Designing a minibinder against ComFB

The starting design is a 91-residue minibinder that sits against a largely helical surface of its target, the late competence development protein ComFB from Microcoleaceae. All structures and binding outcomes here are computational estimates, and none has been measured.

Target sequence: MFLTQKHLVIQEIDKVLADYPEHPYQAAFSIEELRQKLVTHVLKHIPAECMVTEIEQKQLKKPNSLFLTKEQRLRIDVLIRGSILHLLRENADWIGHRIHQANN

Starting design: MKTAKELQEEFRKLVYEKGVSAKEALIEVLEKAGLKEAAEEAEEYMKIDFKTFEKLARAFGYEASESRIRAEFEQQYISYAEASLALEAAN

Backbone model:
Amino acid sequence: MFLTQKHLVIQEIDKVLADYPEHPYQAAFSIEELRQKLVTHVLKHIPAECMVTEIEQKQLKKPNSLFLTKEQRLRIDVLIRGSILHLLRENADWIGHRIHQANN
Amino acid sequence: MKTAKELQEEFRKLVYEKGVSAKEALIEVLEKAGLKEAAEEAEEYMKIDFKTFEKLARAFGYEASESRIRAEFEQQYISYAEASLALEAAN
């Protein structure tokens, strides 16, 4: 079974997040709504030349393999790291309210 | 253009030897290299400030000192900067 572009992006996001401290990073992106915002933001901004198309994926002998060049992997890594910072800034108040509600 | 290693060494000198913030150091290195689009991208992504970061960390119950939280915050900006410089040198 071939992975979708969304599944591939999720795998890359999880790899990057594993290098982050638990607080606030991994804890914040354990909130499902924020995690979905991160996935959506990355998918929206990823350059087309960095994504494996469905046709290219089907033509490869290893359909679940990541096929990016070193430069493309660097581009996606920078995008994910920037998106993490961006979403924490944009959602700081919302995150605080979600944590406060959960602790009540 | 300089290599990723050379750009990263310039960045590290600003941060670790001259005490420049990771954000300011990255923007300086990128602008000096003529990489204005990358500098604009860095400015946009590095807008979160320490006060906001500390508030978030403490909201999750993190009970570290201010100096430790500040060091962890700066480390993530450093990590972004190192990746950005590697990417721009590869282009």

The binder's helix 4 lays Phe53, Leu56 and Phe60 across a mostly hydrophobic target patch that includes Pro24, Tyr25, Leu88 and Ile95. From helix 5, Gln76 meets target Tyr20, Pro21 and Tyr25, while Tyr77, Tyr80 and Leu87 follow the target's helical stretch from Leu85 back to Leu74. Binder Tyr45, in helix 3, rests on target Gly82 and His86. Each new design is made from, and compared with, the best so far, called the reference.

1. The F60M, L87F design is set against the starting reference, and its predicted binding is about the same. Binder Met60 keeps most of the phenylalanine's contacts but loses target Ile95, while Phe87 trades target Val78 for Glu71. Both sites stay hydrophobic, which may explain the tolerance. Neither mutation is kept.

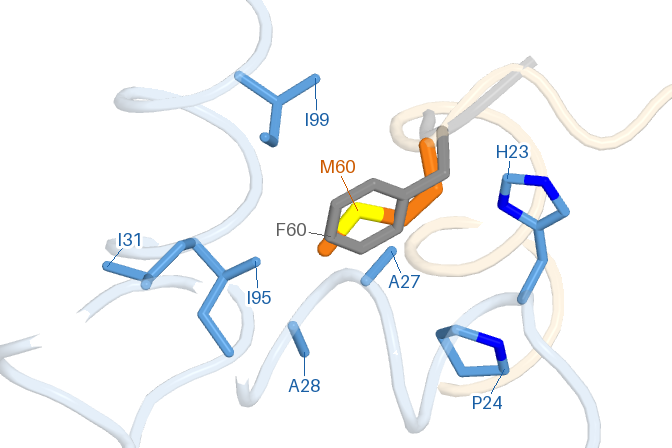
F60M, with the old side chain gray, the new one orange, and target His23, Pro24, Ala27, Ala28, Ile31, Ile95 and Ile99 blue. Throughout, dashed lines are the polar contacts of just the one model drawn; some don't hold up in repeat predictions, and the text doesn't count them.

2. With I48L and S84K, predicted binding improves. In its binder loop, Leu48 touches target Leu88 and Arg89 as isoleucine does, and position 84 only grazes target Val78 either way. Elsewhere, binder Tyr45 reaches target Ser83 and binder Asn91 gains a hydrogen bond to target Arg75. The pair may subtly reseat the binder, though neither can be credited alone. This becomes the reference.

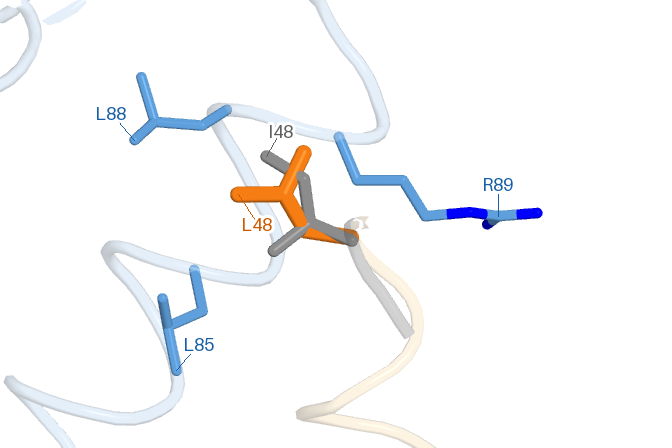
I48L beside target Leu85, Leu88 and Arg89.

3. A59D with S79E, against the reference, is computed to bind better. Binder Asp59 brushes target Gly96 and His100 as well as the Ile99 that alanine skims. Glu79, like the serine, lies at the edge of target Arg81. An acid near arginine could be favorable, but such faint contacts do not establish a cause. Both mutations are carried forward.

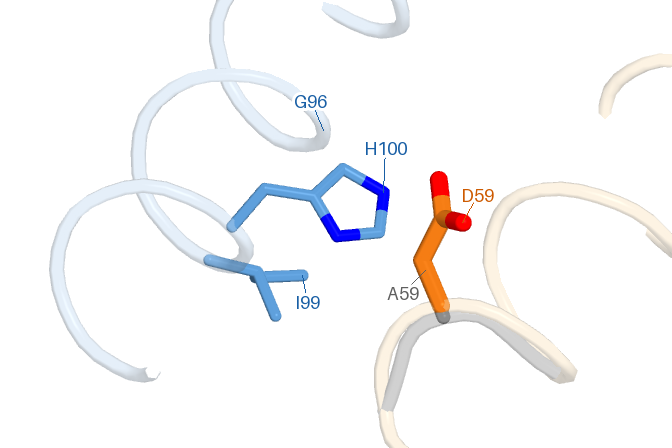
A59D beside target Gly96, Ile99 and His100.

4. For K47Y with L48E, predicted binding is about equal to the reference's. Binder Tyr47 lies against target Arg89 as the lysine does, but Glu48 gives up leucine's hold on target Leu88 and Arg89. Binder Phe53 shifts from target Pro24 to Leu85 and Leu88, perhaps compensating. The reference stays.

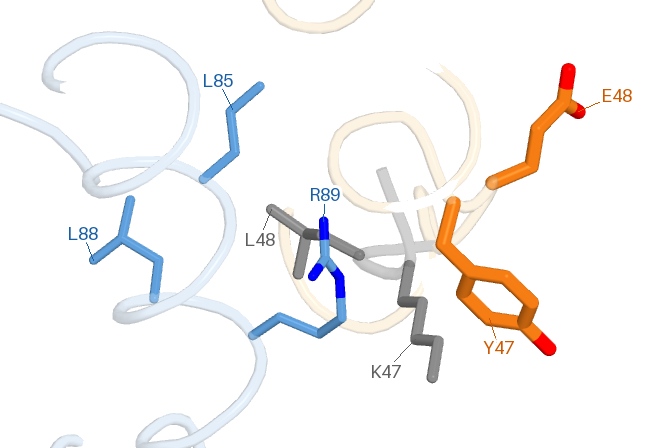
K47Y and L48E with target Leu85, Leu88 and Arg89.

5. The modelled outcome for L48I with A83M is a large loss against the reference. Binder Ile48 keeps leucine's partners, and Met83 presses on target Leu74, Asp77, Val78 and Arg81, where alanine hardly reaches. Binder Tyr45 loses target Ser83. The longer side chain may wedge helix 5 out of position despite its added contacts, and both mutations are dropped.

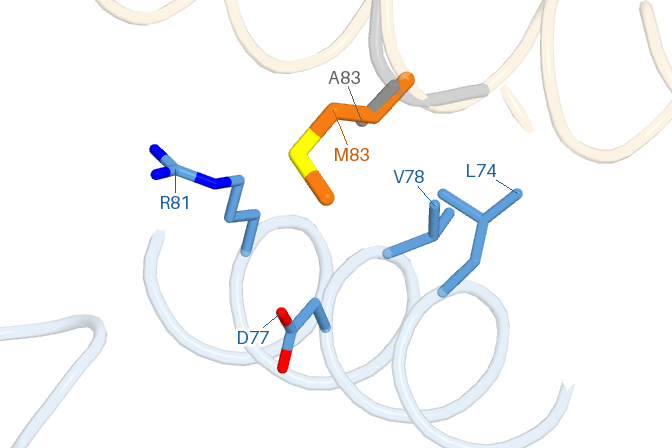
A83M among target Leu74, Asp77, Val78 and Arg81.

6. In the L48I, L87A design, binding is predicted to be about as strong as in the reference, which stays. Binder Ile48 exchanges target Leu88 for Leu85, and Ala87 still meets target Leu74, Arg75 and Val78. Binder Tyr80 and Ala83 gain contacts, suggesting that helix 5 can settle around a smaller residue at 87.

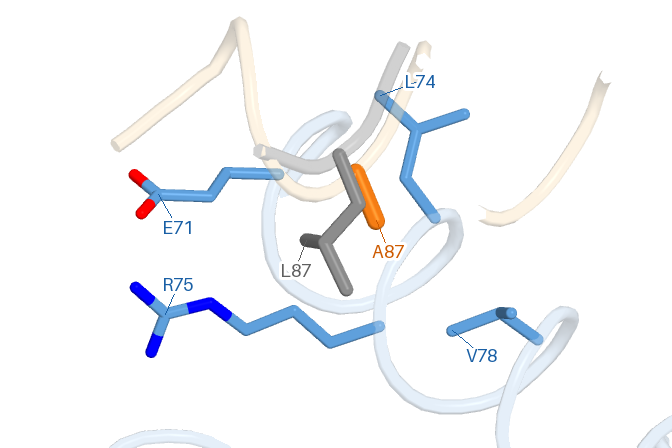
L87A with target Glu71, Leu74, Arg75 and Val78.

7. The Y45F, E79D design is set against the reference, and its computed binding is inferior. Binder Phe45 retains target Gly82, Ser83 and His86, and position 79 still only skims target Arg81. The unchanged contacts leave the loss unexplained, though the missing hydroxyl or the shorter acid could matter. Neither is kept.

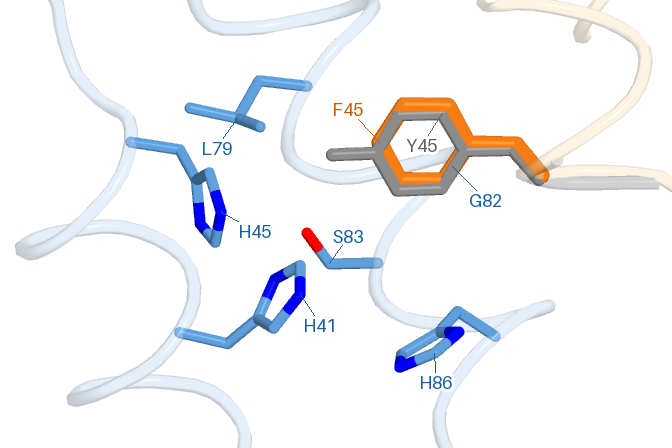
Y45F with target His41, His45, Gly82, Ser83 and His86.

8. With Y45Q, D59P and N91D, predicted binding worsens sharply. Of the tyrosine's partners, binder Gln45 keeps only target Gly82, and Asp91 loses the hydrogen bond to target Arg75. Pro59 remains peripheral but may distort helix 4, since neighboring Phe60 loses target Ala28 and Ile95. All three are discarded.

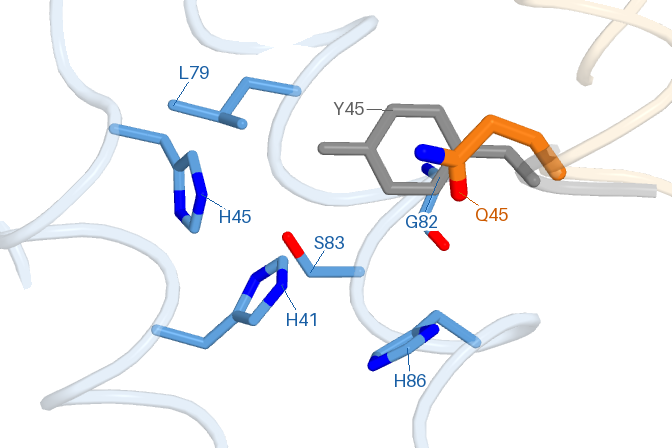
Y45Q with target His41, His45, Gly82, Ser83 and His86.

9. F53N, L56R and E79K together are computed to bind far worse than the reference. Binder Asn53 lets go of target Pro24 and Tyr25. Arg56 hydrogen-bonds to the backbone of target Leu88 but loses target Ala92 and Ile95. Lys79 forms a new salt bridge with target Asp19, yet these polar links apparently cannot replace helix 4's hydrophobic packing. The reference stands.

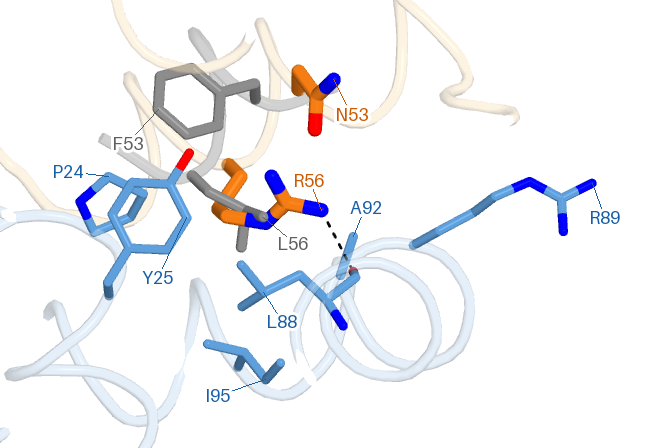
L56R and F53N with target Pro24, Tyr25, Leu88, Ala92 and Ile95.

10. For Y45W with Y62R, predicted binding is worse than the reference's. Binder Trp45 gains target His41, His45 and Leu79 but loses Ser83. In its loop, Arg62 keeps the contact with target His23 and adds a hydrogen bond to that residue's backbone. The contacts offer no clear reason for the loss, and the pair is dropped.

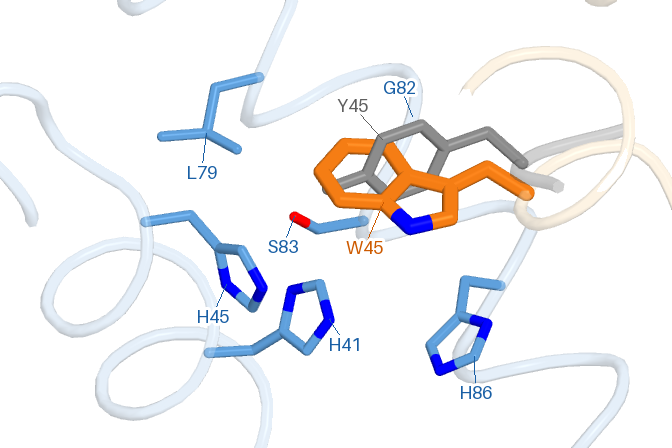
Y45W with target His41, His45, Leu79, Gly82, Ser83 and His86.

11. The modelled outcome for D59V with N91K is a wash. Binder Val59 sits more fully on target Gly96 and Ile99 than aspartate does, and binder Lys55 gains a salt bridge to target Asp93. Lys91, however, replaces a hydrogen bond with a positive charge beside target Arg75. These effects may cancel, and the reference stays.

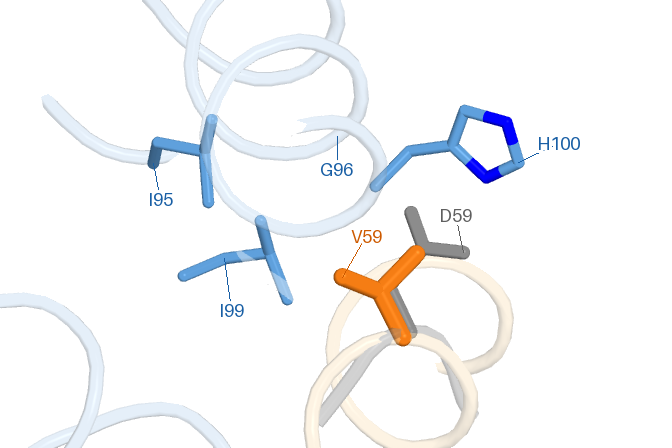
D59V beside target Ile95, Gly96, Ile99 and His100.

12. In the F53M, Y80E design, binding is predicted to be far weaker. In the reference, binder Phe53 covers target Pro24 and Tyr25, and Tyr80 covers target Val78, Arg81 and Gly82. The mutant cannot be placed reliably, so its contacts are unknown, but losing either ring could remove important packing. It is discarded.

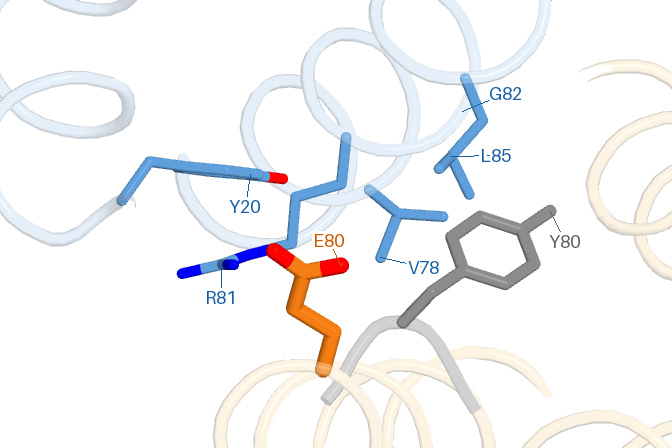
Y80E, overlaid on the reference's pose, with target Tyr20, Val78, Arg81, Gly82 and Leu85.

13. The L48I, N91G design is set against the reference, and its computed binding is inferior. Binder Ile48 retains target Leu88 and Arg89, while terminal Gly91 loses the hydrogen bond to target Arg75. That may contribute, although design 11 gives up the same bond without a net cost. Neither mutation is kept.

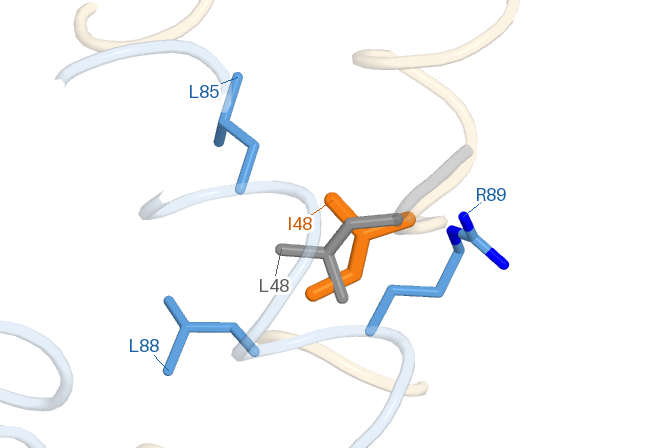
L48I beside target Leu85, Leu88 and Arg89.

14. With Q76V and A83M, predicted binding worsens. Binder Val76 keeps glutamine's contacts with target Tyr20 and Tyr25, while Met83 again pushes against target Leu74, Asp77, Val78 and Arg81. This second loss with Met83 suggests crowding, although the mutation is not isolated. The reference stands.

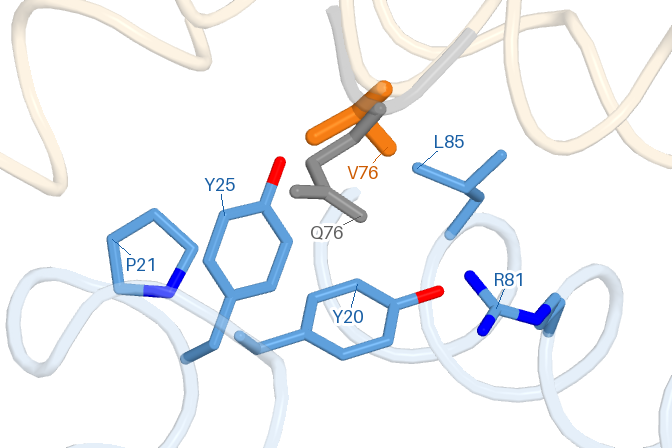
Q76V with target Tyr20, Pro21, Tyr25, Arg81 and Leu85.

15. E72L, Y77Q and A86F, all in binder helix 5, are together computed to bind better than the reference. Where Glu72 only brushes target His23, Leu72 rests on target Pro21 and hydrogen-bonds through its own backbone to target Tyr25. Gln77 keeps the tyrosine's contact with target Leu85, and Phe86 turns a glancing touch on target Leu74 into firm packing. Added hydrophobic contact toward both ends of the helix plausibly helps. All three enter the reference.

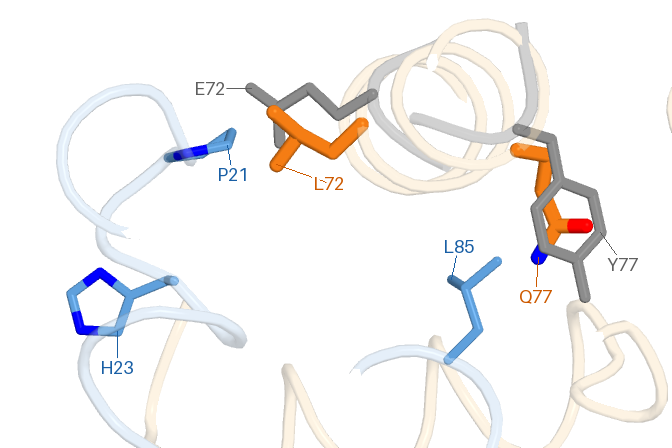
E72L and Y77Q with target Pro21, His23 and Leu85.

16. For L48W with Q77W, predicted binding is far worse than the reference's. Binder Trp48 adds packing against target Leu85 and a hydrogen bond to its backbone, while Trp77 stays on that same residue. Two bulky rings there may displace the binder, whose Leu56 loses target Ala92 and whose Leu72 loses its hydrogen bond. Both are dropped.

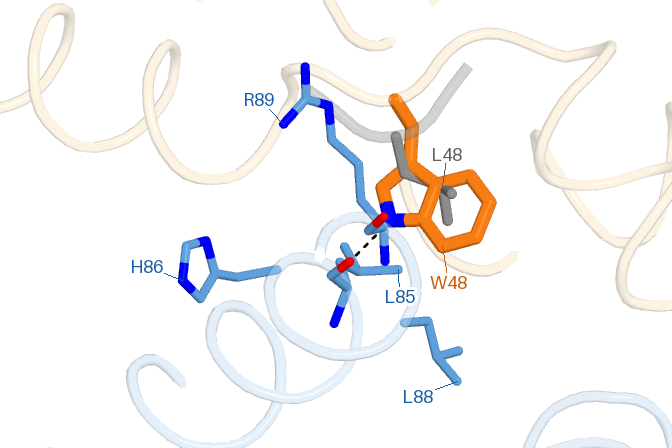
L48W beside target Leu85, His86, Leu88 and Arg89.

17. The modelled outcome for L48P with L56S is a large loss. Between them, the reference's two leucines cover target Leu88, Arg89, Ala92 and Ile95, whereas the mutant has no dependable binding geometry. Proline may constrain the loop, and small, polar serine may leave the hydrophobic patch uncovered. The reference stays.

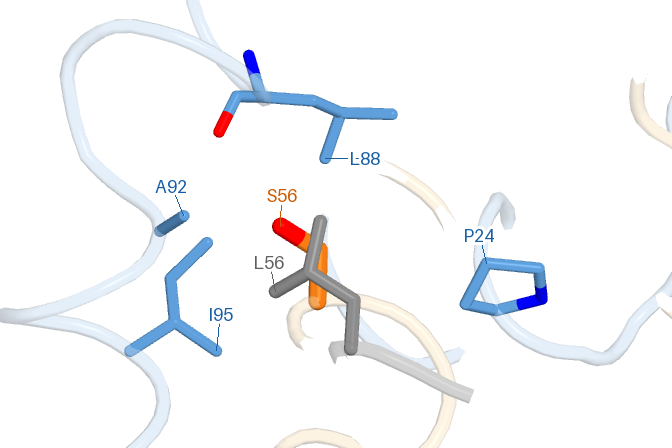
L56S, overlaid on the reference's pose, with target Pro24, Leu88, Ala92 and Ile95.

18. In the Y45R, L48E design, binding is predicted to be far weaker. The reference's Tyr45 hydrogen-bonds to target His41 and covers target Gly82, Ser83 and His86, while its Leu48 meets target Leu88 and Arg89. The mutant's placement is too uncertain to read. Because design 4 tolerates Glu48, albeit beside Tyr47, Arg45 seems the likelier cause. Neither is kept.

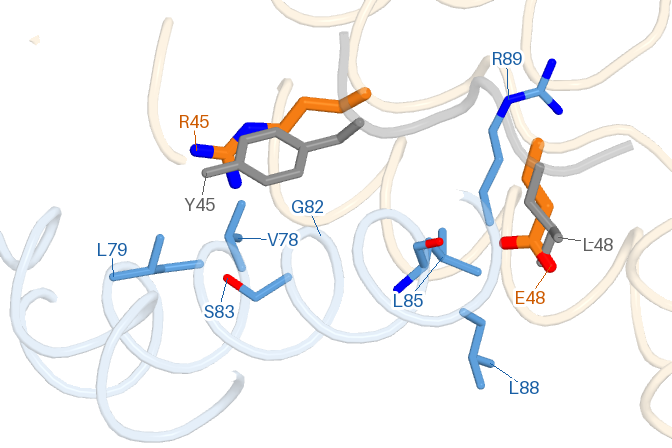
Y45R and L48E with target Gly82, Ser83, Leu85, Leu88 and Arg89.

19. The Y45W, L56A, F86W design is set against the reference, and its computed binding is far inferior. Binder Trp45 trades the hydrogen bond to target His41 for a backbone-to-backbone one with target His86, and Trp86 stays on target Leu74. Ala56 touches only target Pro24, leaving Leu88, Ala92 and Ile95, and binder Leu72 loses its hydrogen bond. The missing leucine at 56 probably contributes, and the design is discarded.

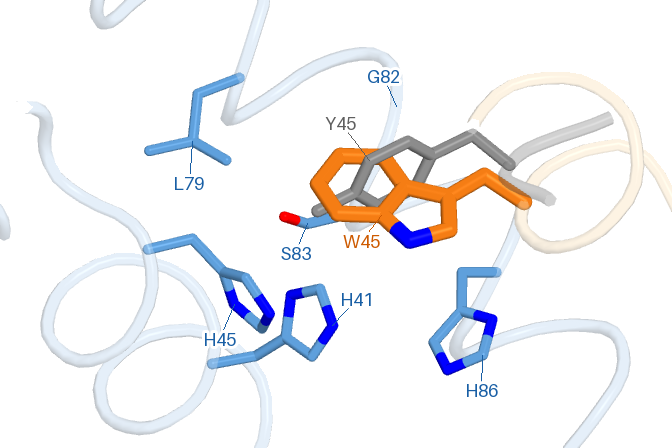
Y45W beside target His41, His45, Leu79, Gly82, Ser83 and His86.

The best overall is design 15, carrying I48L, A59D, E72L, Y77Q, S79E, S84K and A86F. It is predicted to bind far better than the start, with a confidently modelled interface.

Final design: MKTAKELQEEFRKLVYEKGVSAKEALIEVLEKAGLKEAAEEAEEYMKLDFKTFEKLARDFGYEASESRIRALFEQQQIEYAEAKLFLEAAN

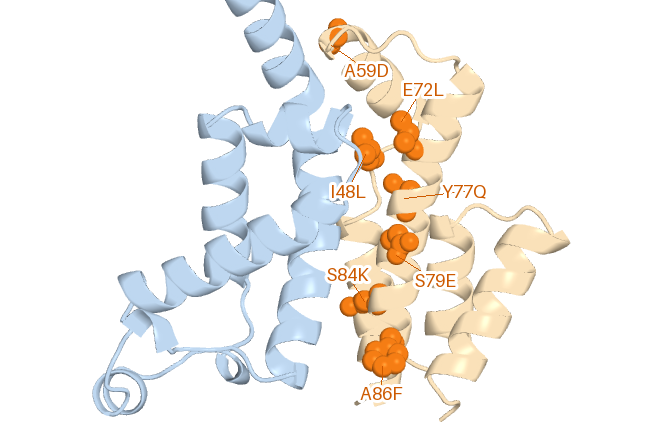
The final complex, with the target pale blue, the binder pale orange and side chains that differ from the start as orange spheres.

The predictions favor a binder built around Tyr45 over target Gly82 and His86, Phe53 on target Pro24 and Tyr25, Leu56 against target Leu88, Ala92 and Ile95, and Tyr80 along target Val78 and Arg81. Every design that replaces one of these binder residues fares worse, though always alongside other mutations. Around that core, they favor leucine at binder positions 48 and 72, phenylalanine at 86, phenylalanine or methionine at 60, and Asn91 near target Arg75. Acids at the binder's peripheral positions 59 and 79 help as a pair, while 87 accepts small or large nonpolar side chains.

The predictions argue against charged or small residues in the binder's core, proline in helix 4, methionine at 83, and tryptophan at 45 or at 48 and 77 together. Extra contacts appear to help only when the existing hydrophobic fit is largely preserved.